# Designing an antibody Fv against an ArsR family regulator

The target is an ArsR family transcriptional regulator from Pseudomonadota: MAITTIMNEHERLSILHCLAAMNDYGTNNSIIQSVCAQFGNNMTMDKIGSHLHWLEEQGLLKLDNHESYTLAYLTQRGMDVEQGRATQPGVKRPGPR

The starting Fv, with its heavy (H:) and light (L:) chains each numbered sequentially: VH: QVQLVQSGAEVKKPGSSVKVSCKASGGTSNKYFISWVRQAPGQGLEYLGWILFKFGATKYNEKFKGRVTITADKSTSTAYMELSSLRSEDTAVYYCARNNSKRSLDILSDYWGQGTMVTVSS VL: DVVMTQSPLSLPVTLGQPASISCRSSQSLLTSRGINFLYWFQQRPGQSPRRLIYKGSNRDSGVPDRFSGSGSGTDFTLKISRVEAEDVGVYYCMQSIPGSVTFGQGTKLEIK

Predicted starting complex, target first:
């Protein structure tokens, strides 16, 4: 397994963790970047955009895209994957809590 | 009820630093932002940055990037704003503000500290 | 950067008369979900700012119904239907699109 694949899986899980920690299970890409960076997952805005698009295609979140920013909101399945109640190939499984 | 209490007024010399505290009390959630805003005498409001209290994640107004540091101490429910390399134009009242919104998109709320006057003079 | 422009900057008003404050942004504040990232604050003399209106048109708790916000996208208006003595102060619009927070210059409301 390439290091890039492992990194992508961790980064995607950190995005789901960030959204799950928000009061309405959604936030913007700037906050996602700042929160993920706090936990060692430093991503460019381009990489965050790529992950958000991929996660939406899997049905784990919904996007509201604008020219200068993106809003993301967890779906029910996204919440289940974040909690470990479901699995998604391409997203790291959350550890025991 | 949410209350924000800031540290007292300070008089500083040019080139020094100031650290203003903002203690939050009331409320039950640690999923909120503390924002910092300043107001020079006779001037409008100017945004400095925010901290997402639970995570310590920050974002700064680019105008102040490099001079402003915002931190939080979860054990005392206190946020801090430190401004370095002070100049006379940094003389202002510094406010902290907290969202009490259930929505992650509301960075500023109607809970404001009383303000801290910082005077920079020789 | 998003520039917020208020008009007028000084607003003398006779008690009991309406007042209207305009705020224009350099880019749209409207999301595809119909939410505007636009807020109005009041600052009475010697006091901290107080939020009046959030998301373009929603009154905050405890704000009198004589205050209303309207507009969308780039053009917004705060209206006071009947100015009272307690309304004296400076009014600011603020935008909070992600990655940016900026205030208008302020509008000083005074009683004639």
């Amino acid at each position: 397994m390439a290091i890039t694949t492992i990194m992508n899986e961790h980064e995607r899980l950190s995005i789901l963790h960030c959204l799950a920690a928000m009061n309405d299970y959604g936030t913007n890409n700037s906050i996602i970047q700042s929160v993920c960076a706090q936990f060692g997952n430093n991503m460019t805005m381009d990489k965050i955009g790529s992950h958000l698009h991929w996660l939406e295609e899997q049905g784990l979140l919904k996007l509201d895209n604008h020219e200068s920013y993106t809003l993301a909101y967890l779906t029910q399945r996204g919440m289940d994957v974040e909690q470990g109640r479901a699995t998604q190939p391409g997203v790291k499984r959350p550890g025991p809590r | 009820q949410v209350q924000l209490v800031q540290s007292g007024a300070e008089v500083k010399k040019p080139g020094s630093s100031v650290k203003v505290s903002c203690k939050a009390s009331g409320g039950t959630s640690n999923k909120y932002f503390i924002s910092w805003v300043r107001q020079a005498p006779g001037q409008g409001l100017e945004y400095l940055g925010w901290i997402l209290f639970k995570f310590g994640a920050t974002k700064y107004n680019e105008k102040f990037k490099g001079r402003v540091t915002i931190t939080a101490d979860k054990s005392t429910s206190t946020a801090y704003m430190e401004l370095s390399s002070l100049r006379s134009e940094d003389t202002a009242v510094y406010y902290c503000a907290r969202n009490n919104s259930k929505r992650s998109l509301d960075i500023l709320s109607d809970y404001w500290g009383q303000g801290t006057m910082v005077t920079v003079s020789s | 950067d998003v520039v917020m422009t208020q008009s007028p900057l000084s607003l003398p008003v006779t008690l009991g008369q309406p007042a209207s404050i305009s705020c224009r942004s350099s880019q749209s504040l409207l999301t595809s979900r119909g939410i505007n990232f636009l807020y109005w604050f009041q600052q009475r003399p010697g006091q901290s700012p107080r939020r009046l209106i959030y998301k373009g048109s929603n009154r905050d708790s405890g704000v009198p119904d004589r205050f209303s916000g309207s507009g969308s996208g780039t053009d917004f208006t705060l209206k006071i239907s009947r100015v009272e003595a307690e309304d004296v102060g400076v009014y600011y619009c603020m935008q909070s699109i992600p990655g940016s927070v900026t205030f208008g210059q302020g509008t000083k409301l005074e009683i004639k």

All structures and outcomes here come from comparing computed models of the interface, and none has been measured.

Variant 1. H:Ser29His + H:Trp50Asn + H:Ala57Trp is strongly disfavored by the calculation. In the starting design, H:Trp50 rests against target Ile31 and H:Ala57 against target Ser34 and Val35, while H:Ser29 has no consistent partner. The variant cannot be placed reliably, so its contacts are unknown. Removing one large ring and crowding another against the same helix may spoil the fit. The starting sequence remains the working design.

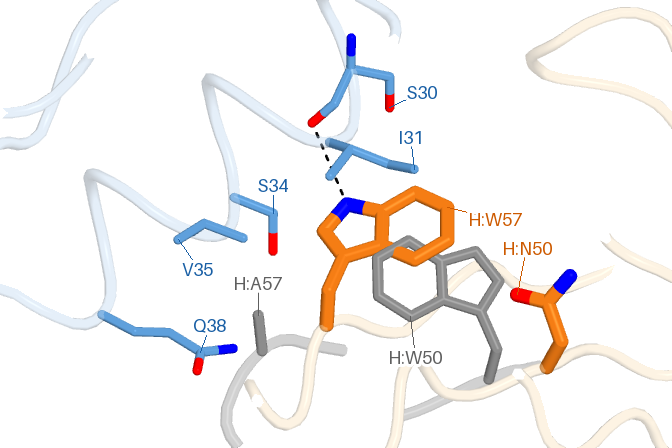
H:Ala57Trp and H:Trp50Asn near target Ile31, Ser34 and Val35, with old side chains gray, new ones orange and target residues blue. The close-ups each come from a single predicted structure, whose polar contacts are dashed; only those that persist from model to model count as bonds in the text.

Variant 2. The calculation disfavors H:Ser104Trp + L:Arg33Tyr + L:Phe37Met. H:Ser104 touches target Met22 and hydrogen-bonds to Asp24 and the Gly26 backbone, whereas tryptophan only grazes Asn28 and Ile31. The light-chain changes give up contacts with target Tyr73 and Tyr69. Any of these losses could contribute.

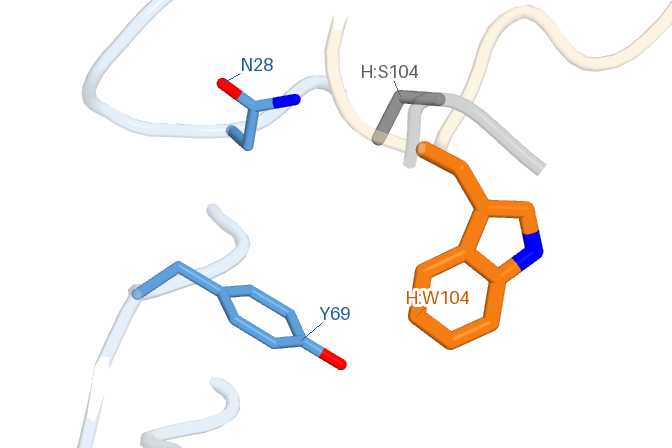
H:Ser104Trp with target Asn28 and Tyr69, the old binder superimposed on the new pose.

Variant 3. H:Arg103Gln + L:Thr31Ser makes little difference. Glutamine brushes target Asn23, where arginine had no lasting contact. Serine, a methyl group smaller than threonine, trades packing against target His66 for glancing contacts, suggesting that this packing is not critical.

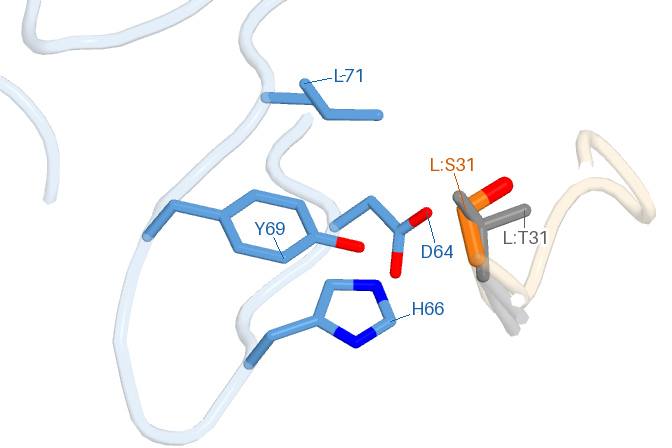
L:Thr31Ser among target Asp64, His66, Tyr69 and Leu71.

Variant 4. H:Lys31Val + L:Thr31Tyr + L:Pro98Val is disfavored. The tyrosine keeps target His66 and reaches Leu71, but H:Val31 loses lysine's packing and hydrogen bond at target Ala21. L:Val98 retains target Tyr69 while letting go of Asn28, and L:Phe37 no longer lies against Tyr69. These losses plausibly outweigh the ring's extra reach.

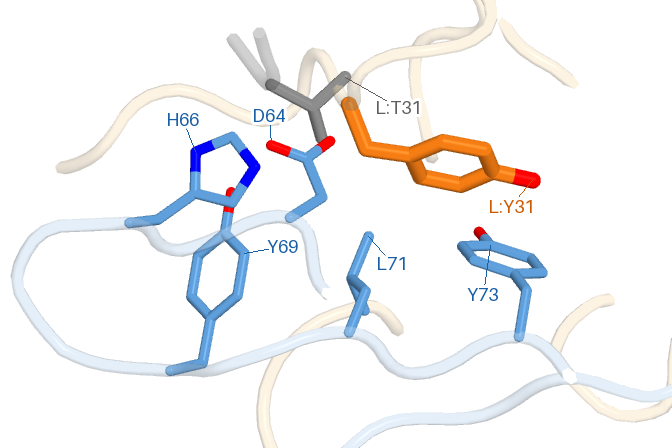
L:Thr31Tyr beside target His66, Tyr69 and Leu71.

Variant 5. The calculation is indifferent to H:Lys102Pro + L:Thr31Asn. Proline settles against target Met22, where lysine only skimmed Asn23, and asparagine preserves the contact with His66. Hydrogen bonds from H:Lys31 and H:Ser101 to the target disappear, perhaps offsetting the new packing.

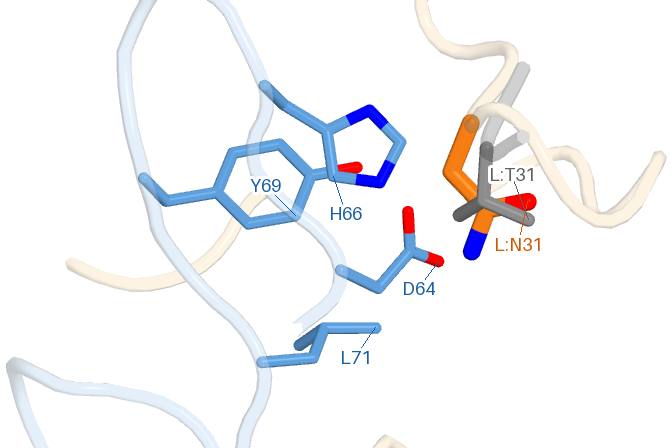
L:Thr31Asn with target Asp64, His66 and Tyr69.

Variant 6. H:Leu52Phe + H:Ser104Pro is strongly favored and becomes the working design. Leucine hardly reached target Met22 and Val35, but the larger, flat phenylalanine lies against Ala21 and Met22. Nearby, H:Trp50 gains contact with target Ser34. Proline gives up serine's hydrogen bonds and has no steady partner, so those bonds appear dispensable here. Better nonpolar packing is a likely explanation, although proline may also help by stiffening CDR-H3, and the two effects cannot be separated.

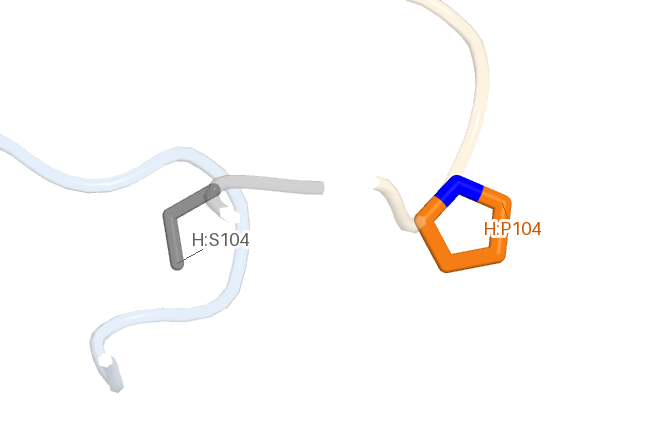
H:Ser104Pro, the old binder superimposed on the new pose, with no target residue near enough to draw.

Variant 7. With H:Ser101Met + L:Ile97Phe + L:Gly99Thr, the design is disfavored. Methionine makes fuller contact with target Asn23 than serine did, and phenylalanine adds target Asn28 and Leu71 to the existing Tyr69 contact. Threonine, like glycine, just brushes target Ser30. These contacts do not explain the decline.

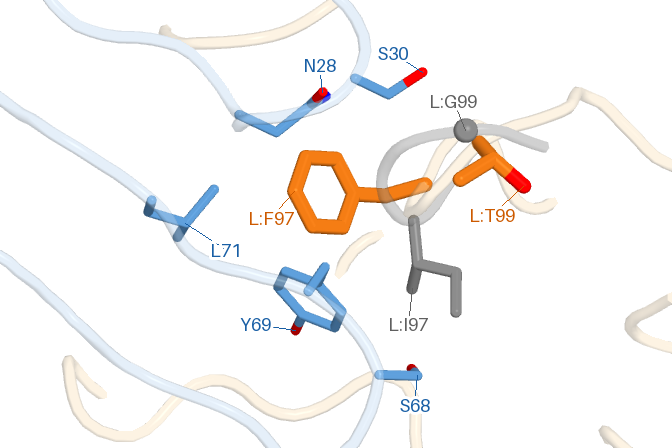
L:Ile97Phe and L:Gly99Thr near target Asn28, Ser30, Tyr69 and Leu71.

Variant 8. H:Phe55Tyr + L:Thr31Asn + L:Arg33Lys comes out about level with the working design. Tyrosine covers target Ala21, Val35 and Phe39 as phenylalanine did, so the added hydroxyl seems tolerated. Asparagine keeps target His66 and adds Tyr69, while lysine sits against target Asp64 where arginine met Tyr73.

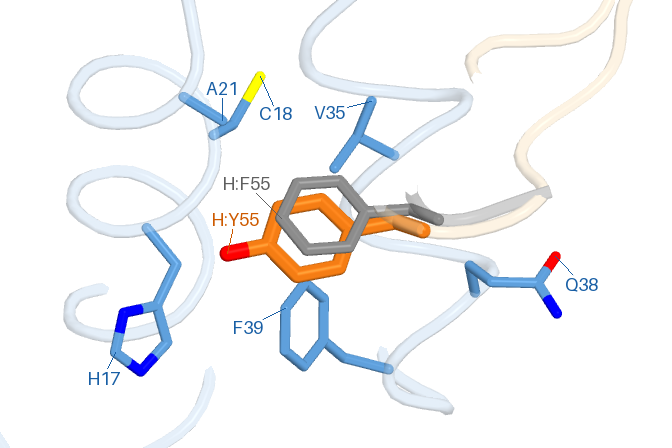
H:Phe55Tyr with target Ala21, Val35 and Phe39.

Variant 9. H:Lys54Tyr + H:Phe55Tyr + L:Gly99Asp is neither favored nor disfavored. Aspartate supplies a hydrogen bond to target Ser30, which glycine scarcely touched, and H:Tyr54 grazes target Ala21 much as lysine did. H:Tyr55 holds target Val35 and Phe39 but loses Ala21, and H:Trp50 slips off Ser34. Gains and losses may cancel.

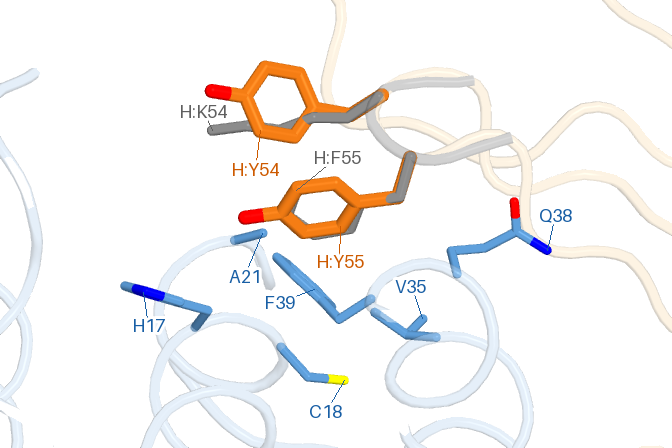
H:Phe55Tyr and H:Lys54Tyr beside target His17, Ala21, Val35 and Phe39.

Variant 10. The calculation heavily disfavors H:Phe33Tyr + L:Leu30Thr. H:Phe33 nestles against target Met22 and Ile31, but tyrosine makes only faint contact with them. H:Trp50 and H:Phe52 also lose their packing against target Ser34 and Ala21, respectively. Light-chain position 30 is marginal with either side chain, so the likelier cause is a polar hydroxyl intruding into a snug, nonpolar site.

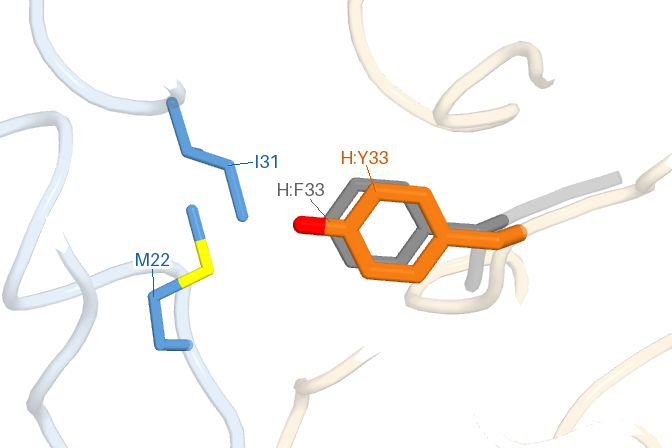
H:Phe33Tyr with target Met22 and Ile31.

Variant 11. H:Lys54Tyr + H:Arg103Gly + H:Leu105Asn is favored, and all three changes join the working design. Tyrosine now leans on target Ala21, which lysine only grazed. Neither the arginine nor the leucine had a steady partner, whereas glycine brushes target Asp24 and asparagine hydrogen-bonds to Asn28. Between them, H:Pro104 gains packing against target Thr27 and a backbone hydrogen bond to Asn28. Because H:Lys54Tyr also appeared in the neutral variant 9, the CDR-H3 changes may matter more, though neither is tested alone.

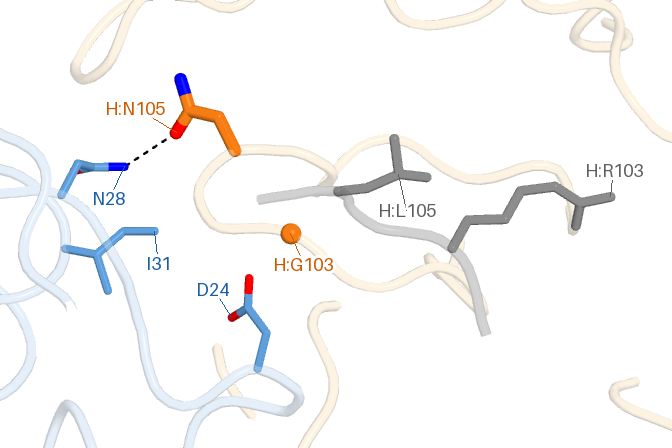
H:Leu105Asn and H:Arg103Gly with target Asp24, Asn28 and Ile31, the old binder superimposed on the new pose.

Variant 12. H:Phe52Thr + L:Arg33Lys + L:Gly99Pro is disfavored by a wide margin. The small threonine abandons target Ala21 and Met22, and neighboring H:Trp50 and H:Phe55 each lose some packing. L:Arg33 now forms a salt bridge with target Asp64 in the working design, which lysine reduces to simple contact. Proline skims target Ser30 as glycine did. Loss of the ring is a plausible main cause, consistent with variant 6, but the salt bridge may count too.

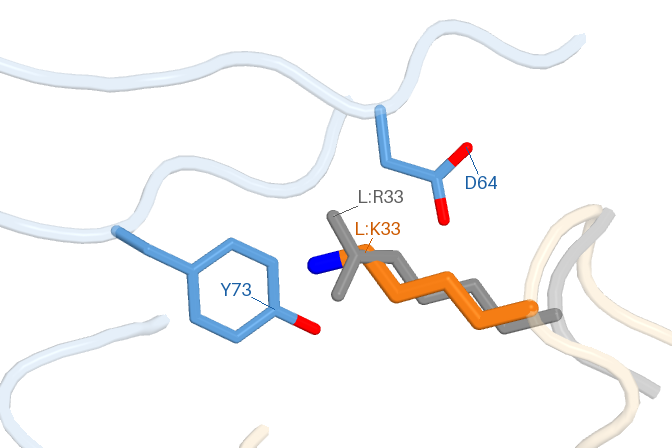
L:Arg33Lys near target Asp64 and Tyr73.

Variant 13. L:Pro98Ile + L:Gly99Asp leaves the prediction essentially unchanged. Aspartate again hydrogen-bonds to target Ser30. Isoleucine keeps target Tyr69 but loses Asn28, which also loses its bond to the H:Pro104 backbone. This looks like an even exchange, and neither change is carried forward.

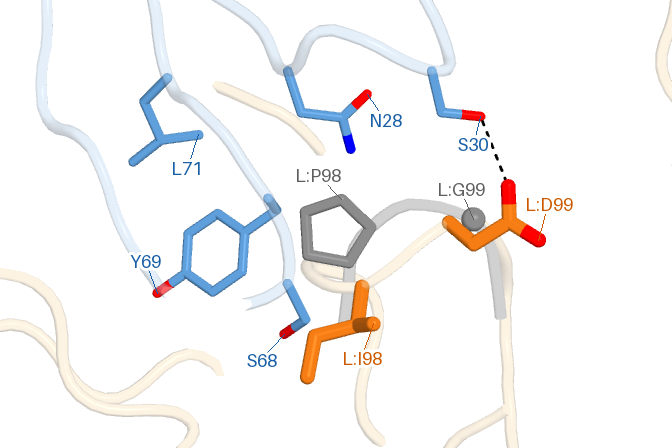
L:Pro98Ile and L:Gly99Asp with target Asn28, Ser30 and Tyr69.

Variant 14. The calculation strongly disfavors H:Ala57His + H:Lys102Ser + L:Pro98Asn. All three original residues touch the target: alanine at Ser34 and Val35, lysine at Asn23, and proline at Asn28 and Tyr69. No trustworthy arrangement emerges for the variant. As in variant 1, a bulky ring replacing H:Ala57 may not fit against the helix.

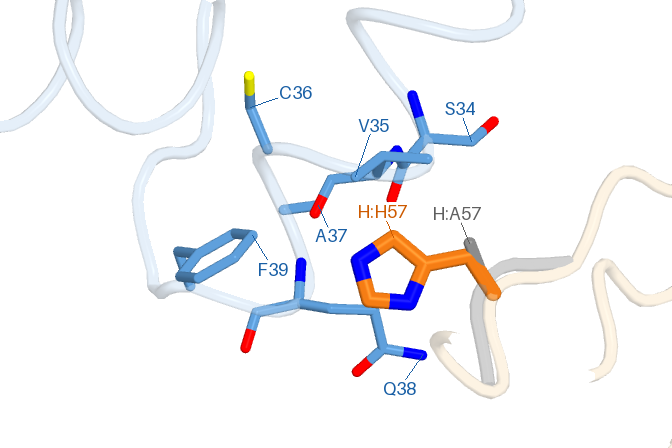
H:Ala57His near target Ser34, Val35 and Gln38, the variant superimposed on the earlier design's pose.

Variant 15. H:Ala57Thr + L:Ser32Met is sharply disfavored. Threonine keeps alanine's contacts and adds hydrogen bonding to target Gln38, while methionine swaps serine's bond to target Asp64 for packing and a backbone bond at His66. Other contacts form elsewhere, but H:Trp50 loses target Ser34, H:Phe55 loses His17, and H:Pro104 loses its bond to Asn28. Even modest extra bulk may shift the whole binder, though either change could be responsible.

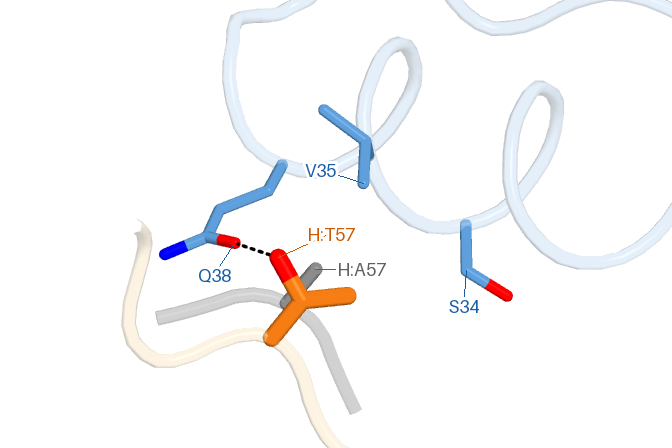
H:Ala57Thr with target Ser34, Val35 and Gln38.

The best design overall is variant 11, carrying H:Leu52Phe + H:Lys54Tyr + H:Arg103Gly + H:Ser104Pro + H:Leu105Asn. The calculation strongly favors it over the start and models its interface with confidence.

Its sequence: VH: QVQLVQSGAEVKKPGSSVKVSCKASGGTSNKYFISWVRQAPGQGLEYLGWIFFYFGATKYNEKFKGRVTITADKSTSTAYMELSSLRSEDTAVYYCARNNSKGPNDILSDYWGQGTMVTVSS VL: DVVMTQSPLSLPVTLGQPASISCRSSQSLLTSRGINFLYWFQQRPGQSPRRLIYKGSNRDSGVPDRFSGSGSGTDFTLKISRVEAEDVGVYYCMQSIPGSVTFGQGTKLEIK

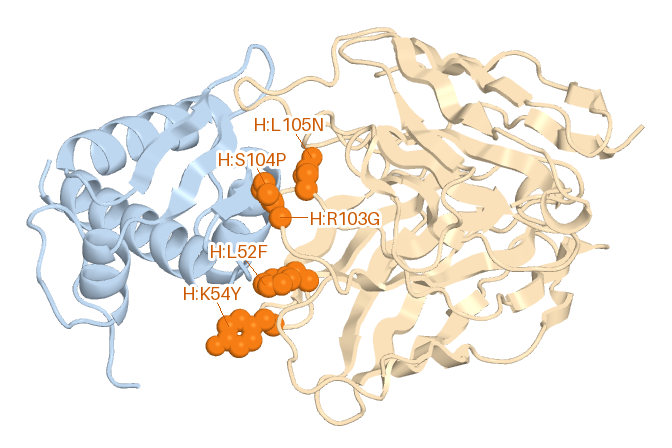
The final complex, with the target pale blue, the binder pale orange and side chains that differ from the start as orange spheres.

Against this target, the predictions favor an aromatic cluster over the largely nonpolar surface formed by Ala21, Met22, Ile31, Val35 and Phe39. H:Phe33, H:Trp50, H:Phe52 and H:Phe55 supply it, joined by H:Tyr54, while the small H:Ala57 sits close against the helix. In CDR-H3, they favor glycine, proline and asparagine at positions 103 to 105, which together offer backbone and side-chain hydrogen bonds to target Asn28.

In the favored light chain, polar L:Ser32 and positively charged L:Arg33 meet target Asp64, and nonpolar L:Phe37, L:Ile97 and L:Pro98 gather around target Tyr69. There appears to be room for serine or asparagine at L:31, aspartate at L:99 and tyrosine at H:55.

The predictions disfavor variants that enlarge H:Ala57, add a hydroxyl to H:Phe33, or strip the ring from H:Trp50 or H:Phe52, although each of these lessons is inferred from combined changes. Extra contacts alone are a poor guide to predicted binding, especially when they come at the expense of the aromatic cluster's fit.